Scientist: The target is a phage baseplate plug family protein from Succinivibrio sp., possibly just one domain of it.

Target sequence: MVELSLINTPNQEFNAILNDQNCTIQVRFLGDNAYFSLWVDDDPIVQNVIMLPKEKILLYQSNFSGNFFIVDSTSPADNQSKPNYEELETRFKLYYLTDEEMQEIETD

Starting minibinder: GYGGFFYKMRVKKDPNGVRATFEFYDLEDPDGEPVFTARYEPDVESEEELKAFLKLAEANAIRLFKEARERNR

Folding the sequences together gives this model.
């Protein structure tokens, strides 16, 4: 499991290499919601998927290996808040999980 | 062989906002394409807020770059 460091800003985009995949990740806010976009080798995988707590971000089958979660680190698992950009550095954590790690949490 | 990296920070200001871009280069290929990029668009209203933001964005870009390099060693 890899934590992707975010800062308190309404729009950010950065490269990451995740399980040998050359990713570009964008986290941006539109209104009161955060949206996630992912490219691998400049090919779009998803664009502007709403980021909801406790739910995997990639909902549909794709060629991308792994998935992402945004977690409210200050709240209990059964009362998670949706992200805001003022607390991305301290409260809302973005994680990447491999397919194997995803299987482990889904089996539980 | 010789190894190392450097980065360039670019700040673009226009009526729509501010964009800070960090591009990392291999010292052995300084005229090549950047090996890593991070871009941030802050919500800041003053030069003081902008300076504080740029310090945080720089630290975060460096952290992300170092983590990406460690995962691909």
């Amino acid at each position: 499991m890899v934590e992707l460091s975010l800062i308190n800003t309404p729009n950010q985009e950065f490269n990451a290499i995740l399980n040998d995949q050359n990713c570009t990740i964008q986290v941006r806010f539109l209104g009161d919601n955060a949206y996630f976009s992912l490219w691998v080798d400049d090919d779009p995988i998803v664009q502007n998927v709403i980021m909801l707590p406790k739910e995997k971000i990639l909902l549909y089958q794709s060629n991308f290996s792994g998935n992402f979660f945004i977690v409210d680190s200050t709240s209990p698992a059964d009362n998670q808040s949706k992200p805001n950009y003022e607390e991305l550095e301290t409260r809302f954590k973005l994680y990447y999980l491999t397919d194997e790690e995803m299987q482990e949490i889904e089996t539980d | 062989g010789y190894g190392g990296f450097f980065y360039k920070m670019r700040v673009k200001k226009d009526p729509n906002g501010v964009r800070a871009t960090f591009e990392f280069y291999d010292l052995e290929d300084p005229d090549g394409e950047p090996v890593f990029t991070a871009r941030y668009e802050p919500d800041v209203e003053s030069e003081e807020e902008l300076k504080a933001f740029l310090k945080l964005a720089e630290a975060n870009a460096i952290r992300l770059f170092k983590e990406a390099r460690e995962r691909n060693r």

All binding outcomes here are predicted from modeled target–binder complexes, and neither structures nor outcomes are measured.

The binder's Tyr40, on its third strand, packs against the target's Ile7, Thr9 and Gln12. Should I prioritize p.Tyr40Ser?

Colleague: No, predicted binding falls, and the mutant has no reliable docked position. Serine is probably too small to cover the surface the ring does.

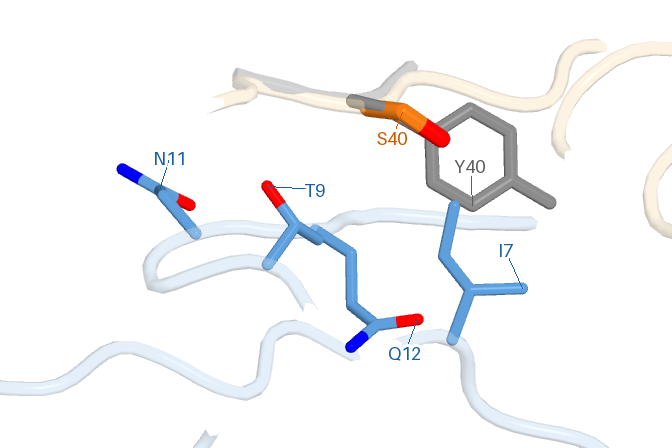
Binder p.Tyr40Ser overlaid on the parent's pose near Ile7, Thr9, Asn11 and Gln12, with the old side chain gray, the new one orange and target residues blue. The close-ups each come from a single predicted structure, whose polar contacts are dashed; only those that persist from model to model count as bonds in the text.

Scientist: Next door, Glu41 makes backbone hydrogen bonds to the target's Thr9 and Asn11, and its side chain also bonds to and rests against Asn11. Evaluate the effect of p.Glu41Asp.

Colleague: Predicted affinity increases, so this becomes the parent sequence. The contacts are the same and don't explain the gain, though a shorter acid may lose less freedom on binding.

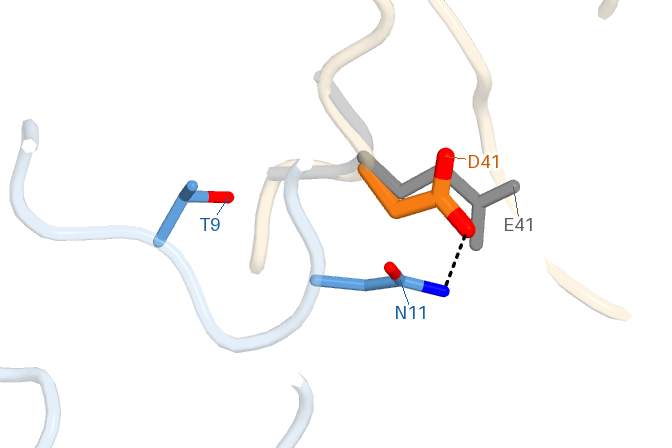
Binder p.Glu41Asp beside the target's Thr9 and Asn11.

Scientist: The binder's strand residue Ala38 touches the target's Phe14, and helix residue Phe53 lies against Ile7 and Thr9. Is p.Ala38Gly+p.Phe53Met a help, a hindrance or neither?

Colleague: A major predicted hindrance, with no dependable pose. Glycine may loosen the strand and methionine may fill the ring's space poorly, but their effects can't be separated.

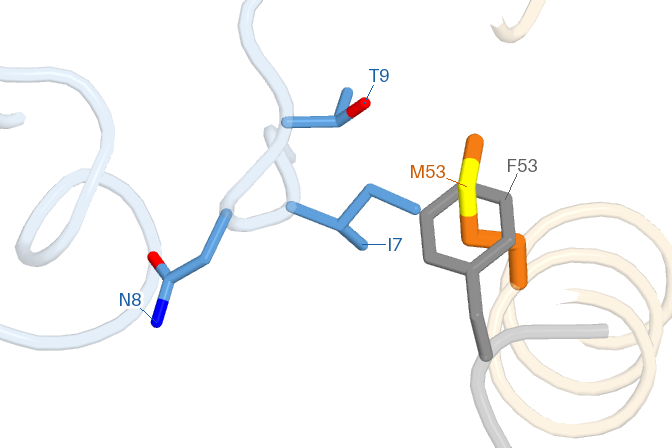
Binder p.Phe53Met overlaid on the parent's pose near the target's Ile7, Asn8 and Thr9.

Scientist: Pro42, in a binder loop, only grazes the target's Thr9 and Pro10. Which way does affinity move with p.Pro42Lys?

Colleague: Sharply downward in the prediction, and the docking is uncertain. Such light contacts hardly explain that; proline may instead hold the loop in shape as it leaves the strand.

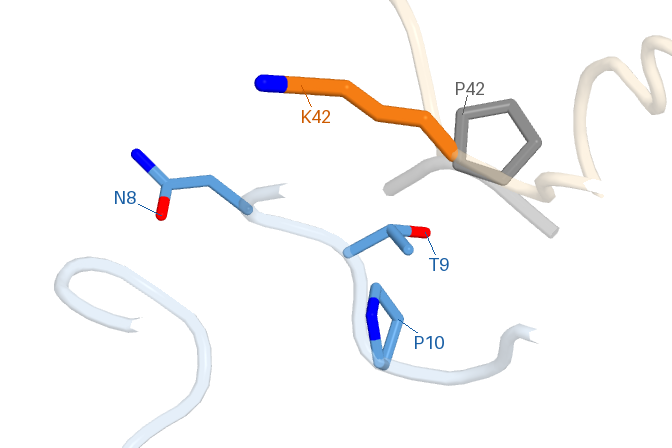
Binder p.Pro42Lys near the target's Asn8, Thr9 and Pro10.

Scientist: Back to the binder's Phe53, against the target's Ile7 and Thr9. How would you describe the impact of p.Phe53Ser?

Colleague: Most likely very negative, with no trustworthy modeled complex. A small polar residue presumably leaves Ile7 without hydrophobic cover and may also weaken the binder's core.

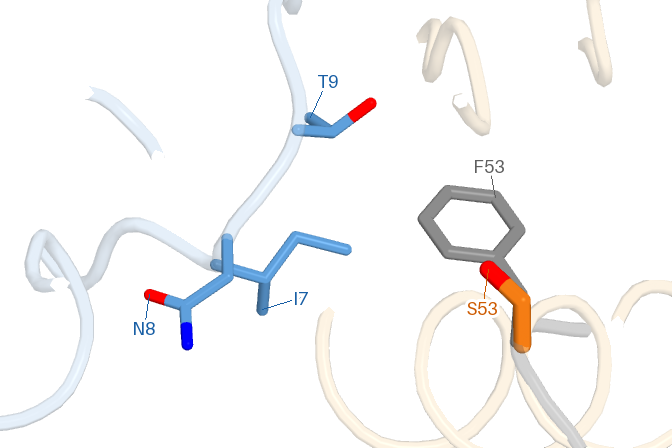
Binder p.Phe53Ser overlaid on the parent's pose near the target's Ile7, Asn8 and Thr9.

Scientist: The binder's Phe36, on the third strand, leans on the target's Asn15. How would p.Phe36Leu change engagement?

Colleague: It weakens predicted engagement and leaves the placement in doubt. Leucine is still hydrophobic, so the ring's size or flat face may be what matters.

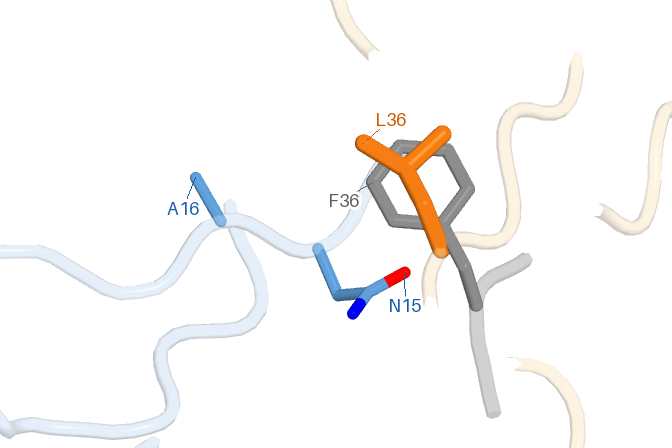
Binder p.Phe36Leu near the target's Asn15 and Ala16.

Scientist: The neighboring Thr37 hydrogen-bonds through its backbone to the target's Asn15. Should I prioritize p.Thr37Tyr?

Colleague: Yes, predicted binding rises greatly, and the parent sequence takes it on. Tyrosine keeps the backbone bonds, packs against the target's Glu13 and Asn15, and hydrogen-bonds to Glu13. Elsewhere, the binder's Asn60 gains a bond to Ser5, while Ala38 loses touch with Phe14. The likely benefit is a side chain long enough to lie across the target's strand.

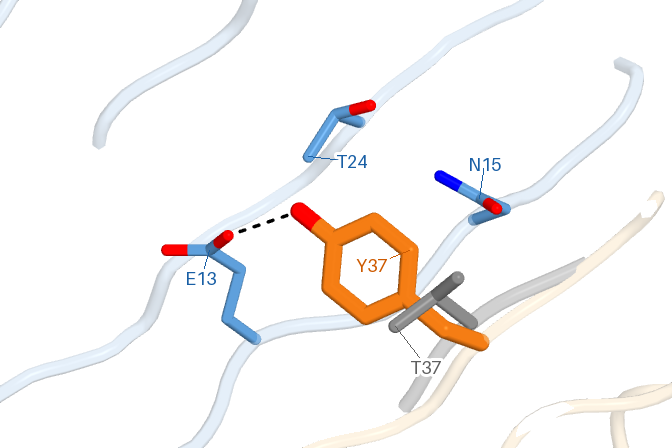
Binder p.Thr37Tyr with the target's Glu13, Asn15 and Thr24.

Scientist: On the binder's helix, Leu64 sits against the target's Ser5 and Phe14. What does p.Leu64Tyr do to affinity?

Colleague: Computed affinity decreases steeply. Tyrosine keeps both contacts, reaches the target's Leu4 and bonds to the Ser5 backbone, while the binder's Asn60 loses a bond to Ser5. Despite the added contacts, the ring may be too bulky here.

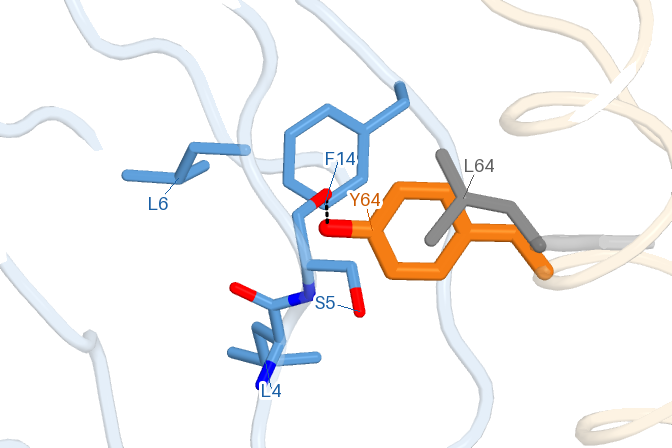
Binder p.Leu64Tyr among the target's Leu4, Ser5, Leu6 and Phe14.

Scientist: And your verdict on p.Leu64Val, at that same spot by Ser5 and Phe14?

Colleague: A severe predicted hindrance, without a convincing pose. Valine probably falls short of the target's Phe14, and its early branching suits helices less well.

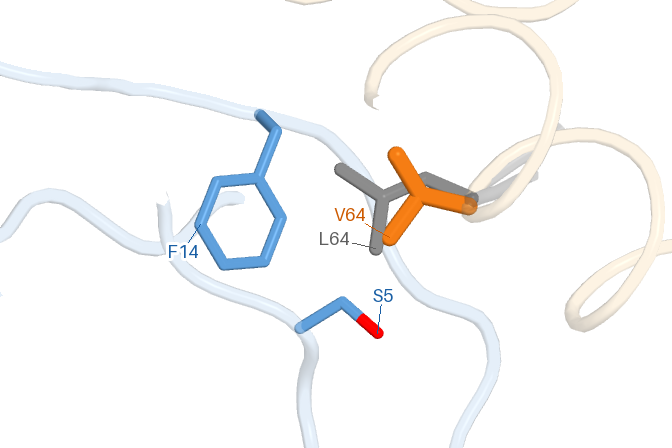
Binder p.Leu64Val near the target's Ser5 and Phe14.

Scientist: Which direction does affinity take if that leucine changes through p.Leu64Lys?

Colleague: Far downward, as modeled. Lysine touches the target's Phe14 and bonds to the Ser5 backbone, but the binder's Asn60 and Arg63 each lose a bond to Ser5. Together, these mutants suggest the site prefers leucine's particular size and nonpolar shape.

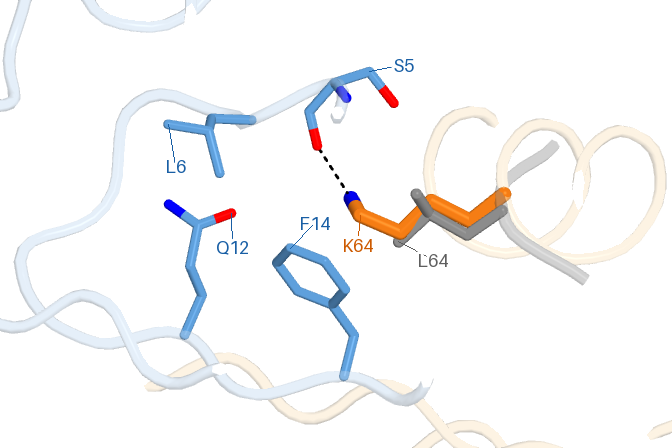
Binder p.Leu64Lys among the target's Ser5, Leu6, Gln12 and Phe14.

Scientist: The binder's Asp41 bonds to the target's Thr9 and Asn11, and helix residue Arg63 bonds to Ser5. How would you describe p.Asp41Phe+p.Arg63Ser?

Colleague: Strongly negative, most likely, and no clear binding arrangement is predicted. Both mutations replace a charged, hydrogen-bonding side chain, so either could be responsible.

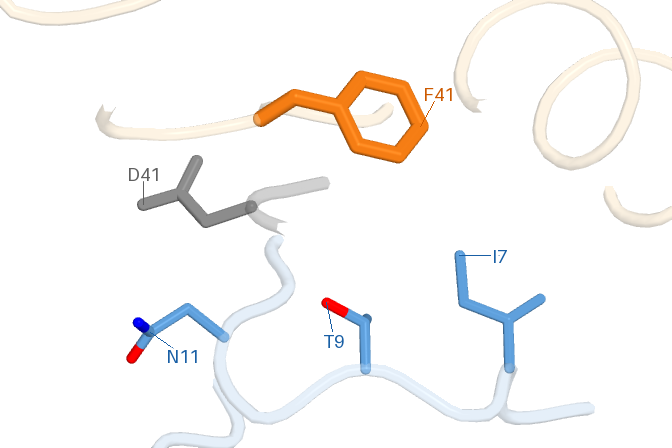
Binder p.Asp41Phe near the target's Ile7, Thr9 and Asn11.

Scientist: Asn60, on the binder's helix, bonds to both backbone and side chain of the target's Ser5, and packs against Ser5 and Ile7. How would p.Asn60His change engagement?

Colleague: It strengthens modeled engagement and joins the parent sequence. Histidine gives up the side-chain bond, keeps the other contacts and adds Leu6. The binder's Tyr40 slips off Thr9, and Leu64 off Ser5. The ring plausibly covers more of this target loop while still bonding to its backbone.

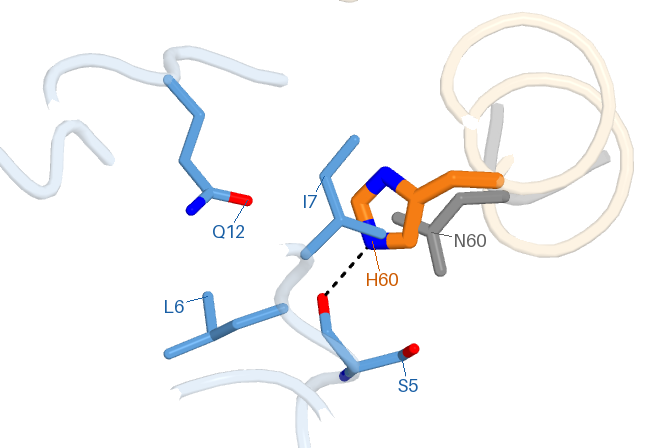
Binder p.Asn60His with the target's Ser5, Leu6, Ile7 and Gln12.

Scientist: The binder's Asp41 still bonds to the target's Thr9 and Asn11. Is p.Asp41Leu worth prioritizing?

Colleague: No, expected binding falls heavily, and the pose is unreliable. Leucine is similar in size, but its nonpolar tip probably makes a poor neighbor for Asn11.

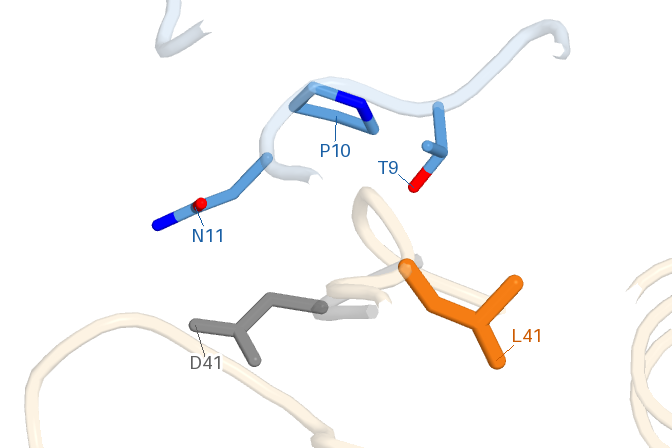
Binder p.Asp41Leu overlaid on the parent's pose near the target's Thr9, Pro10 and Asn11.

Scientist: The binder's loop residue Asp43 touches the target's Pro10 and Tyr85, hydrogen-bonding to the latter, while helix residue Ala68 just brushes Ile17. Evaluate p.Asp43Lys+p.Ala68Asn.

Colleague: Predicted affinity increases, and both mutations enter the parent sequence. Lys43 retains only Pro10, while Asn68 packs against the target's Ala16 and Ile17 and bonds to the Ile17 backbone. The binder's Arg71 gains contact with Val2, and Asp41 loses its side-chain bond to Asn11. The new backbone bond may help, as may a positive charge near an acidic target, but neither mutation can be credited alone.

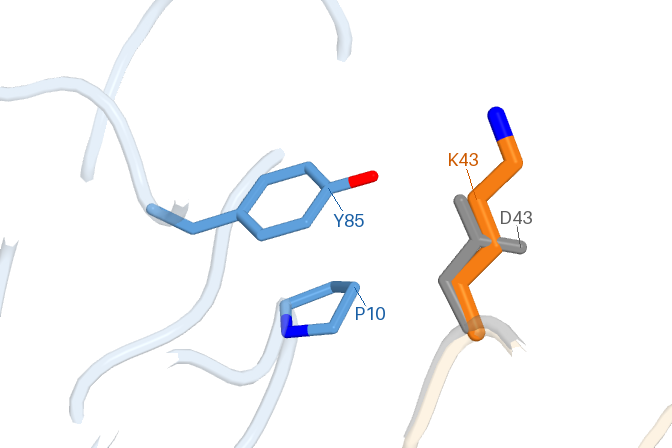
Binder p.Asp43Lys near the target's Pro10 and Tyr85.

Scientist: That leaves Asp41 with backbone bonds to the target's Thr9 and Asn11, plus packing against Asn11. Does p.Asp41Gly help or hinder?

Colleague: It's predicted to hinder badly, with no settled pose. Glycine could make the same backbone bonds, but it removes the packing and probably leaves the strand's end too flexible.

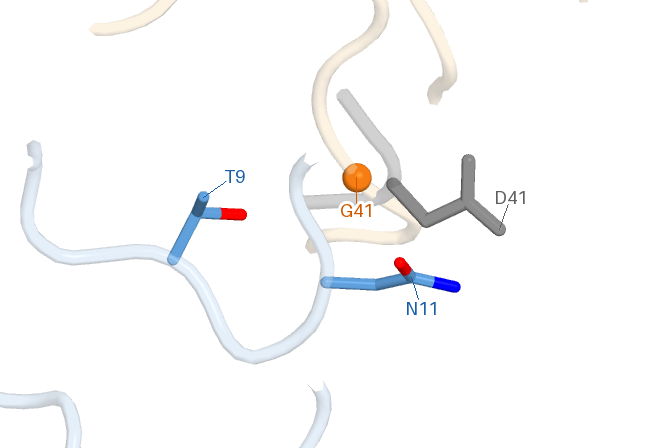
Binder p.Asp41Gly near the target's Thr9 and Asn11.

Scientist: The binder's Tyr40 now rests on the target's Ile7 and Gln12. Where does affinity go with p.Tyr40His?

Colleague: A long way downward, by prediction. Histidine touches Ile7 and Thr9 but not Gln12. The binder's Asp41 regains its Asn11 bond, yet Arg39 stops packing against Glu13, and Phe53 loses both Ile7 and Thr9. As with serine, a smaller polar side chain seems unable to support this cluster.

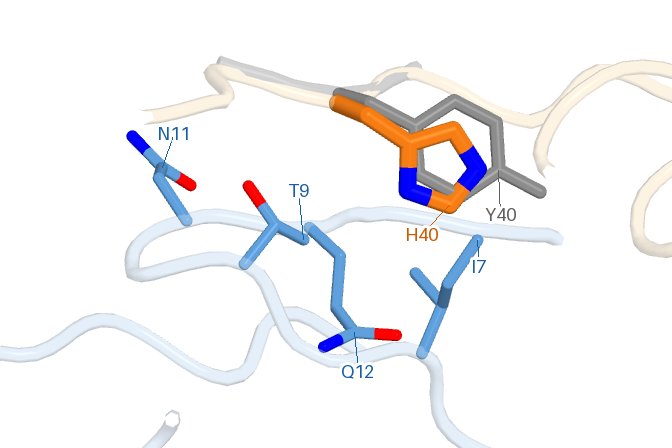
Binder p.Tyr40His among the target's Ile7, Thr9, Asn11 and Gln12.

Scientist: How would you describe p.Asp41Val, where the binder's aspartate meets the target's Thr9 and Asn11?

Colleague: Very negative, most likely; the model can't place it with confidence. Valine usually suits strands, so the position appears to need a polar, perhaps specifically acidic, side chain, even when no side-chain hydrogen bond is modeled.

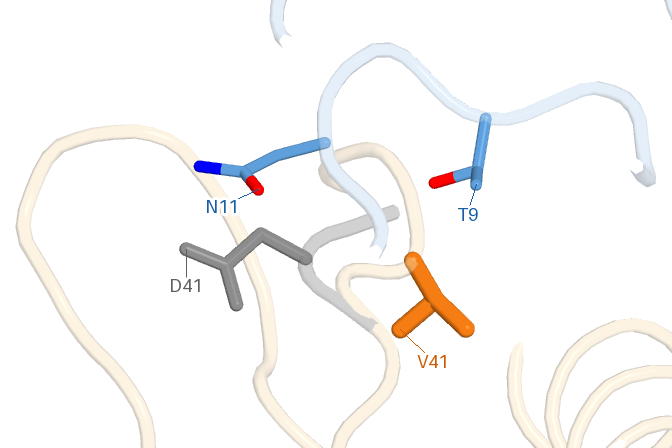
Binder p.Asp41Val overlaid on the parent's pose near the target's Thr9 and Asn11.

Scientist: Which design comes out best overall?

Colleague: The one carrying p.Thr37Tyr+p.Glu41Asp+p.Asp43Lys+p.Asn60His+p.Ala68Asn. It has a confidently modeled interface and is predicted to bind far better than the starting design.

Its sequence: GYGGFFYKMRVKKDPNGVRATFEFYDLEDPDGEPVFYARYDPKVESEEELKAFLKLAEAHAIRLFKENRERNR

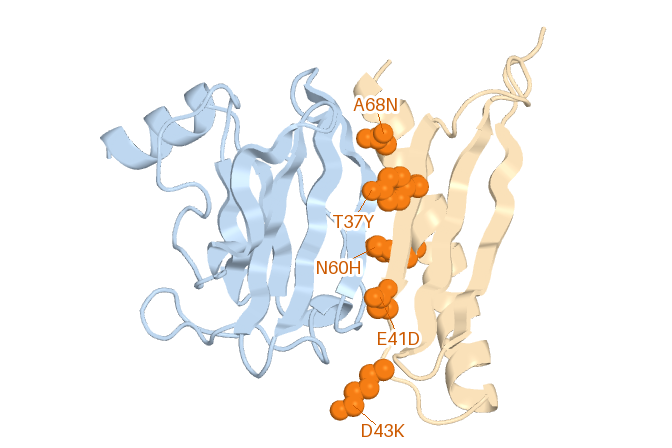
The whole final complex, with the target pale blue, the binder pale orange and side chains that differ from the start as orange spheres.

Scientist: So what does this target want from a binder?

Colleague: The predictions favor a strand that pairs with the target's Asn11, Glu13 and Asn15 through the backbones of binder residues 41, 39 and 37. Along it, they favor phenylalanine at 36, tyrosine at 37 and 40, and a short acid at 41, followed by proline at 42. Arg39 forms a salt bridge with the target's Glu13, though no mutant tests it.

On the binder's helix, they favor Phe53 against the target's Ile7 and Thr9, His60 along Ser5 to Ile7, and Leu64 against Phe14. Farther along, the binder's Asn68 and Arg71 bond to the Ile17 backbone, although Asn68 is supported only together with Lys43.

They argue against shrinking the aromatics at 36, 40 and 53, putting glycine or a hydrophobic residue at 41, placing lysine at 42, or making 64 bulkier, shorter or charged, even when that adds a hydrogen bond.